# Nanobody edits against a DUF3795 domain-containing protein

The target was a DUF3795 domain-containing protein: MNKKSPIKPILIAYCGMNCAICFGYLRKKNKCPGCRSRKNISKPNSCYKCKIVVCSKRNTNGYKFCFSCGRHCLRLKQLDKRYRTKYNMSMLENLADIKRLGIKKFVKNEIKRWTCKKCGGTICVHKKYCYSCGK

Starting nanobody, numbered sequentially along its chain: QVQLVESGGGLVRTGGSLRLSCAASGSTYYPFRMKWYRQAPGLQREWIATIYIDGSIDYASSVEGRFTGSRENEETVYLYLNNLEPEDTAVYYCEVRLGGPYGRYWGQGTQVTVSS

Predicted structure:
């Protein structure tokens, strides 16, 4: 039986981050609700005031993803560099994929990308192993 | 250990065709994205095609219409090279991005030579 993946379109952040593979979302207690959620109490301290989440240009224009902005702001570049170098995951690559493929295909690919072949669990981007089985 | 093996290169005449294959093995993570590149002597590696895990494919404009990719299964992809020209002469490389936080892996390459 296929286990249902937690990866859903609503969990893909404006910056291209997949919140469903974040430690804050996957942990058992005080789970982060995702960057698009209006609930801030369970978000990590650095996340509920994120400059991308509170960006007036994005909010005013109704952009669903930062690729619609037409440029890459400093916060996005810094976040992307940090994830590329520490976690082998790129926000900019994700944004390009979403723009080219659409969110449905992107999520389908993300499910496969972040599913452990051994146990079917979700791989945590921050732990470099399957969070469910520890492999 | 992850292994990536390209095969199917060779010598063909202008207008000829070849099928390249790339097989990834030895990983507990799904091959999330497989790409074809080529490199002619003295030039930078050129991206040719991206084959996504769902079988969809993006092509470089330089080869669109002549080259066709396909995915046989989660670990194996093909690149069909049609209407080959001398300018297509290069070593062809497969790059795999494994699922999870894993990096990029390259094969050793397979030589394609197109003669007049």
């Amino acid at each position: 039986m296929n286990k249902k993946s937690p990866i859903k379109p609503i969990l893909i952040a404006y910056c291209g981050m997949n919140c469903a593979i974040c430690f804050g979302y996957l942990r058992k207690k005080n789970k982060c609700p995702g960057c698009r959620s209006r609930k801030n109490i369970s978000k990590p301290n650095s996340c509920y005031k994120c400059k991308i989440v509170v960006c007036s240009k994005r909010n005013t224009n109704g952009y669903k993803f930062c690729f619609s902005c037409g440029r890459h702001c400093l916060r996005l570049k810094q976040l992307d560099k940090r994830y590329r170098t520490k976690y082998n995951m790129s926000m900019l690559e994700n944004l390009a994929d979403i723009k080219r493929l659409g969110i449905k295909k992107f999520v389908k690919n993300e499910i496969k990308r972040w599913t452990c072949k051994k146990c079917g669990g979700t791989i945590c981007v921050h732990k470099k192993y399957c969070y469910s089985c520890g492999k | 250990q992850v292994q990536l093996v390209e095969s199917g290169g060779g010598l063909v005449r202008t207008g000829g065709s070849l099928r390249l294959s790339c097989a990834a093995s030895g990983s507990t993570y799904y091959p999330f994205r497989m790409k074809w590149y080529r490199q002619a002597p003295g030039l930078q590696r050129e991206w040719i095609a991206t084959i996504y895990i769902d079988g969809s494919i993006d092509y470089a404009s330089s080869v669109e219409g002549r080259f066709t990719g396909s995915r046989e299964n989660e670990e194996t992809v093909y690149l069909y090279l049609n209407n080959l020209e001398p300018e297509d002469t290069a070593v062809y490389y497969c790059e795999v991005r494994l699922g999870g936080p894993y990096g990029r892996y390259w094969g050793q390459g397979t030589q394609v030579t197109v003669s007049s």

Every structure and effect on binding below was computed rather than measured, and each outcome reflects how a structure prediction model judged the interface.

## 1. Proline 101 to glycine

Changing the binder's proline 101 to glycine was predicted to weaken binding greatly relative to the starting design, the first baseline. In CDR3, Pro101 had rested against target Lys128 and hydrogen-bonded through its backbone to target Asn88. The mutant could not be placed reliably, perhaps because the proline ring had supplied both packing surface and loop stiffness.

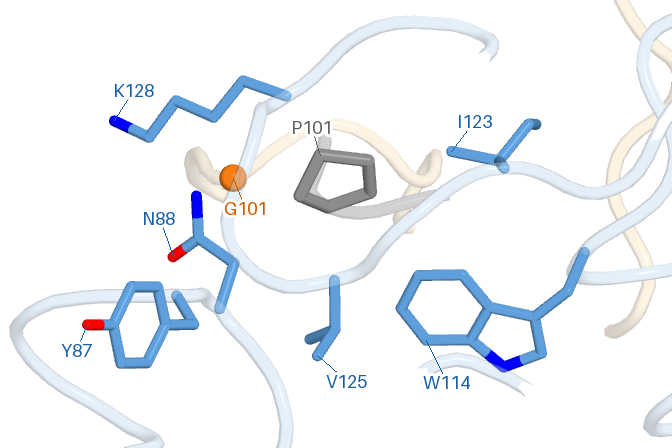
Proline 101 to glycine, overlaid on the baseline pose, with the old side chain gray, the new residue orange and target residues, including Asn88 and Lys128, blue. In every panel, a dashed line is a polar contact in that particular model; the text counts only contacts that most of the models share.

## 2. Tyrosine 30 to arginine

The tyrosine 30 to arginine mutant underperformed badly in silico. In CDR1, Tyr30 had lain against target Lys112 and Lys117, whose long hydrocarbon stems suit an aromatic face. No dependable pose emerged, but the edit plausibly cost that packing while bringing a positive charge near both lysines.

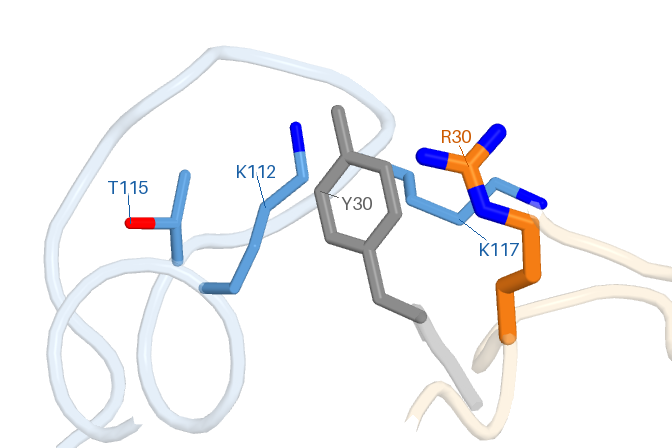
Tyrosine 30 to arginine, overlaid on the baseline pose, with target Lys112, Thr115 and Lys117.

## 3. Tyrosine 30 to aspartate

Editing binder tyrosine 30 to aspartate was also expected to hurt, though less severely. A negative charge might have complemented target Lys112 and Lys117, yet the mutant's placement was uncertain. Charge on a short side chain apparently could not replace the ring's packing.

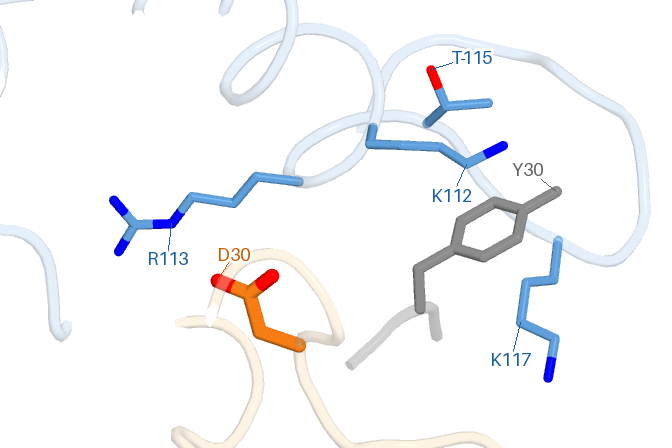
Tyrosine 30 to aspartate, overlaid on the baseline pose, with target Lys112, Arg113 and Lys117.

## 4. Tyrosine 30 to methionine

The tyrosine 30 to methionine mutant was predicted to bind more weakly than the baseline. Its contacts could not be assigned with confidence. Methionine is hydrophobic but flexible, so the result suggested that the target's lysines favored a broad, flat ring over hydrophobicity alone.

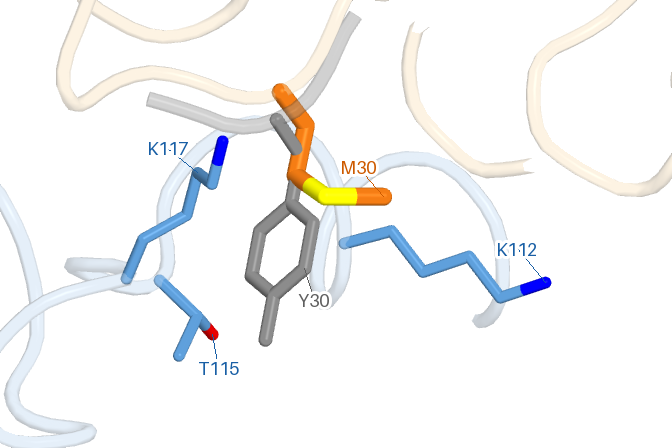
Tyrosine 30 to methionine, with target Lys112, Thr115 and Lys117.

## 5. Serine 56 to tyrosine

In the binder's CDR2, serine 56 to tyrosine was computed to be unfavorable. Ser56 had only grazed target Leu101 and Lys105, whereas the tyrosine leaned on target Arg100, and the binder shifted. Binder Thr28, Tyr29 and Phe32 gained packing against target Cys116, Trp114 and Asn109, respectively.

However, binder Tyr30 lost its packing on target Lys112, and binder Asp58 lost both its packing and its salt bridge with Arg100. The bulky ring seemed to have bought new contacts at the expense of a better overall fit.

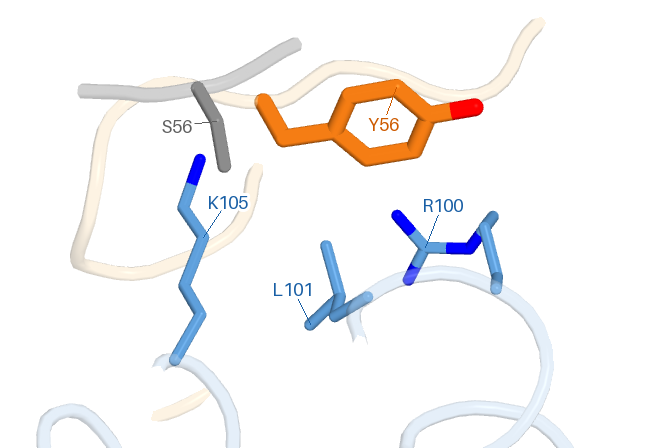
Serine 56 to tyrosine, with target Arg100, Leu101 and Lys105.

## 6. Glycine 99 to valine

Predicted binding fell sharply on changing glycine 99 to valine in CDR3. Gly99 had made only marginal contact with target Arg113, and the mutant gave no trustworthy pose, so direct contacts did not explain the loss. A branched residue may have distorted the loop beside binder Gly100, which had shared a backbone hydrogen bond with Arg113.

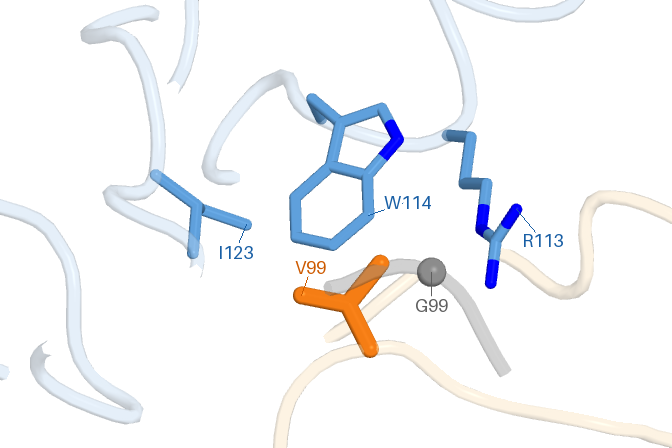
Glycine 99 to valine, overlaid on the baseline pose, with target Arg113, Trp114 and Ile123.

## 7. Tyrosine 30 to threonine

Binder tyrosine 30 to threonine was computed to be strongly unfavorable. The model could not settle on a complex. Threonine kept a hydroxyl but lacked the ring and its reach, again pointing to aromatic packing against target Lys112 and Lys117 as the useful feature.

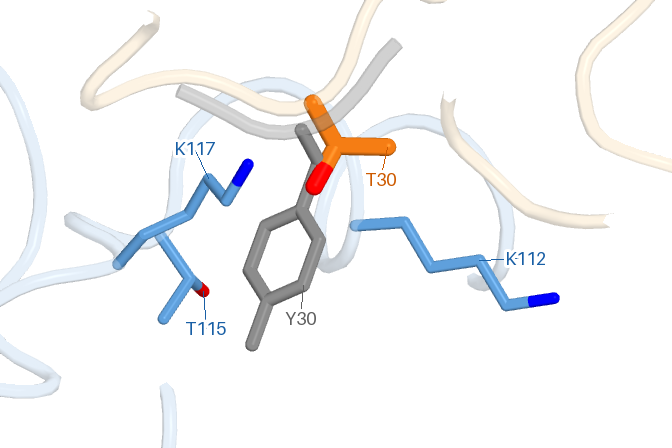
Tyrosine 30 to threonine, with target Lys112, Thr115 and Lys117.

## 8. Tyrosine 29 to phenylalanine and tyrosine 102 to phenylalanine

Together, tyrosine 29 to phenylalanine and tyrosine 102 to phenylalanine were expected to hurt greatly. In CDR1, Tyr29 had packed against target Ile123 and hydrogen-bonded to the backbone of target Lys135, while Tyr102 in CDR3 had merely brushed target Asn88. Losing the Tyr29 hydroxyl was a plausible cause, but the pose was unreliable and neither edit was tested alone.

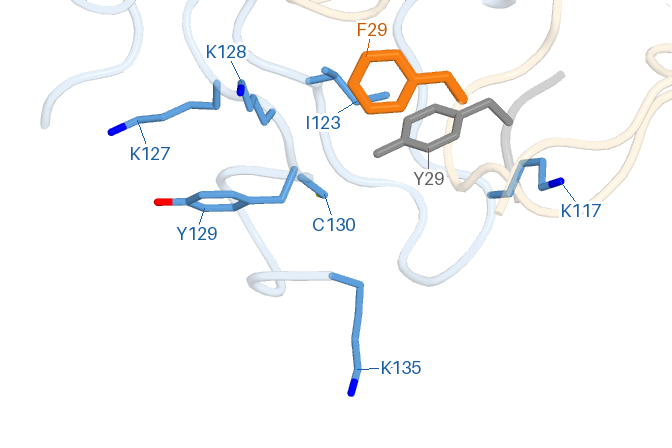
Tyrosine 29 to phenylalanine, with target Lys117, Ile123 and Lys135.

## 9. Arginine 33 to tyrosine and proline 101 to lysine

A mutant combining arginine 33 to tyrosine with proline 101 to lysine was predicted to bind far more weakly. Arg33 in CDR1 had formed salt bridges with target Glu93 and Asp97, which neutral tyrosine cannot do. The lysine replaced a rigid ring with a flexible, positive side chain near target Lys128. No convincing pose was found, and either edit could have been responsible.

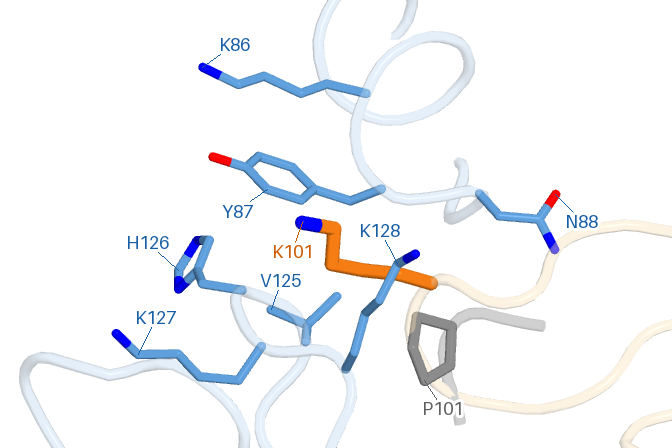
Proline 101 to lysine, with target Tyr87, Asn88 and Lys128.

## 10. Phenylalanine 32 to tryptophan and aspartate 54 to serine

A mutant combining phenylalanine 32 to tryptophan with aspartate 54 to serine outperformed the baseline in silico. In CDR1, Trp32 kept the packing against target Arg113, offering a larger aromatic face to its positive charge. In CDR2, Asp54 had simply rested against target Asn109, whereas Ser54 hydrogen-bonded to it through both backbone and side chain.

Elsewhere, binder Tyr52 gained a hydrogen bond to target Asp97 and packing against Asn109, and binder Arg97 gained a hydrogen bond to the backbone of target Asn88. Binder Arg33 lost its salt bridge to Asp97, and binder Ile53 its packing on Asn109. The new hydrogen bonds may have outweighed these losses, though neither edit could be credited alone. Both were carried into the new baseline.

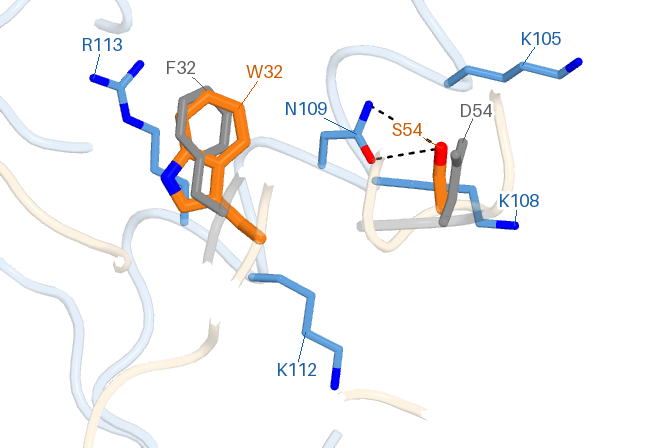
Phenylalanine 32 to tryptophan and aspartate 54 to serine, with target Lys108, Asn109 and Arg113.

## 11. Arginine 33 to threonine

Against the new baseline, arginine 33 to threonine was computed to be highly unfavorable. Binder Arg33 had retained its salt bridge to target Glu93, and threonine had neither the charge nor the length to replace it. Although the mutant's pose was unresolved, this single edit suggested that the pairing mattered.

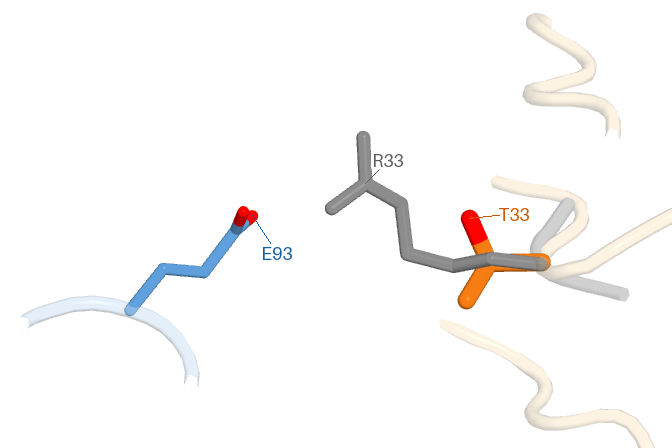
Arginine 33 to threonine, overlaid on the baseline pose, with target Glu93.

## 12. Arginine 97 to tyrosine and proline 101 to asparagine

The CDR3 edits arginine 97 to tyrosine and proline 101 to asparagine underperformed by a wide margin in silico. Both original residues had hydrogen-bonded with target Asn88, and Pro101 had also packed against target Lys128. Removing binder Arg97 might have eased repulsion from nearby target Arg113, but no net benefit appeared. The complex was too uncertain to separate the edits' effects.

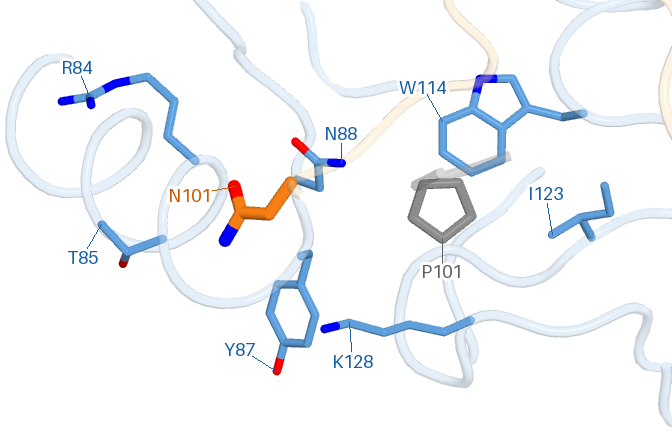
Proline 101 to asparagine, overlaid on the baseline pose, with target Asn88, Trp114 and Lys128.

## 13. Arginine 33 to tyrosine and tyrosine 52 to valine

Much weaker binding was predicted for arginine 33 to tyrosine paired with tyrosine 52 to valine. Binder Arg33 had paired with target Glu93, while binder Tyr52 had hydrogen-bonded to target Asp97 and lain against target Leu101 and Asn109. The mutant lacked a credible pose, possibly because it gave up partners for both acidic residues at once.

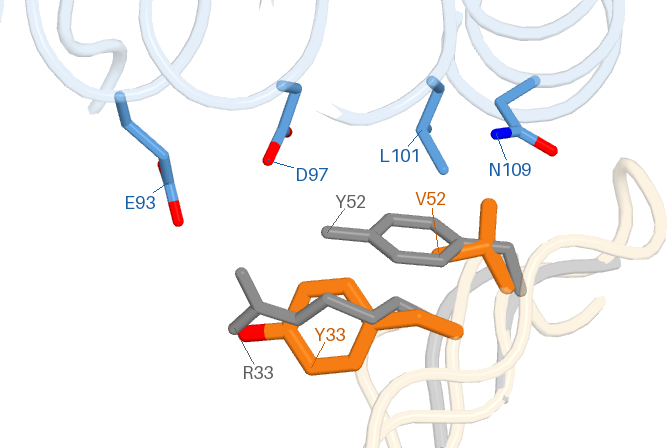
Arginine 33 to tyrosine and tyrosine 52 to valine, overlaid on the baseline pose, with target Glu93, Asp97, Leu101 and Asn109.

## 14. Aspartate 58 to valine

The aspartate 58 to valine mutant was predicted to bind more tightly. In CDR2, Val58 kept the packing against target Arg100 but gave up the salt bridge, and binder Tyr52 gained packing against target Asp97. Exposed salt bridges often contribute little because water competes for both charges, so nonpolar contact with the arginine's stem may have served better. The edit joined the baseline.

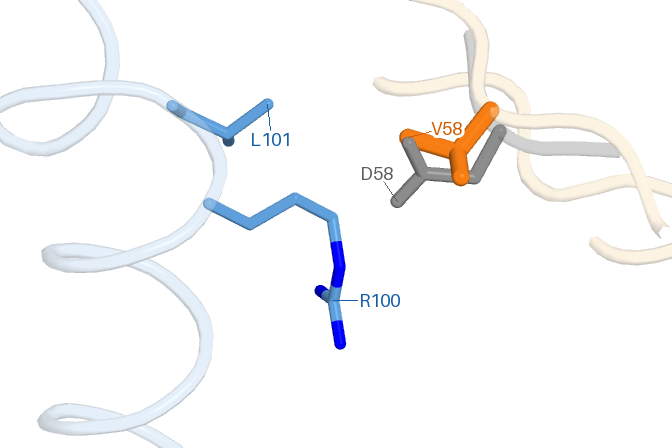
Aspartate 58 to valine, with target Arg100 and Leu101.

## 15. Tryptophan 32 to tyrosine and serine 54 to histidine

Combining tryptophan 32 to tyrosine with serine 54 to histidine was expected to hurt severely. Binder Tyr32 still lay against target Arg113 and added a hydrogen bond to target Asp97. Binder His54 packed against and hydrogen-bonded to target Asn109, but lacked serine's backbone hydrogen bond to that residue and its packing against target Lys108. The smaller ring at 32 or the extra bulk at 54 may have been costly, though these modest contact changes did not fully explain so large a drop.

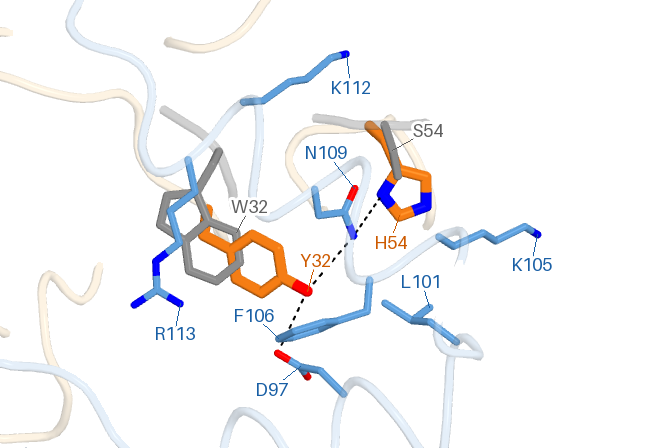
Tryptophan 32 to tyrosine and serine 54 to histidine, with target Asp97, Asn109 and Arg113.

## The final design and what the target favored

The best design was mutant 14, which carried phenylalanine 32 to tryptophan, aspartate 54 to serine and aspartate 58 to valine. It far outperformed the start in silico, and its interface was modelled with confidence.

Final sequence: QVQLVESGGGLVRTGGSLRLSCAASGSTYYPWRMKWYRQAPGLQREWIATIYISGSIVYASSVEGRFTGSRENEETVYLYLNNLEPEDTAVYYCEVRLGGPYGRYWGQGTQVTVSS

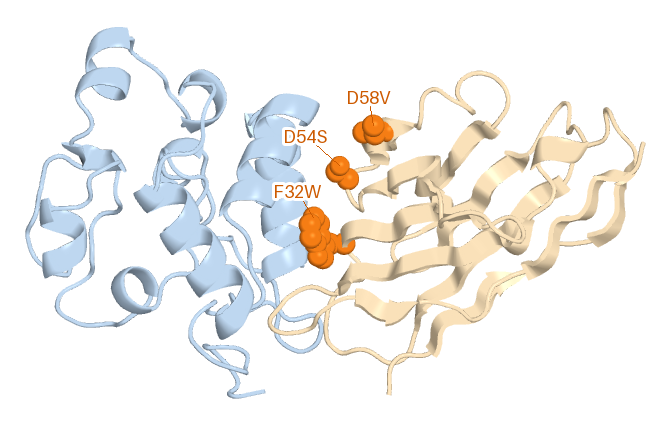
The whole final complex, with the target pale blue, the binder pale orange and side chains that differ from the start as orange spheres.

The predictions favored aromatic rings against the target's long, basic side chains: binder Tyr30 on Lys112 and Lys117, and binder Trp32 on Arg113. The target's acidic Glu93 and Asp97 suited a long positive side chain at binder position 33 and a hydrogen-bonding ring at 52. Small, polar serine at 54, tested together with Trp32, and nonpolar valine at 58 were also preferred.

The favored interface retained binder Tyr29, Arg97 and the Gly99, Gly100 and Pro101 stretch. It also kept contacts that no edit probed, including backbone hydrogen bonds from binder Ser27 and Thr28 to target Lys117, and salt bridges from framework Glu74 and Glu75 to target Lys112 and Lys117, respectively.

The predictions argued against nonaromatic residues at binder position 30, removing Arg33 or Pro101, and adding bulk at 56 or 99.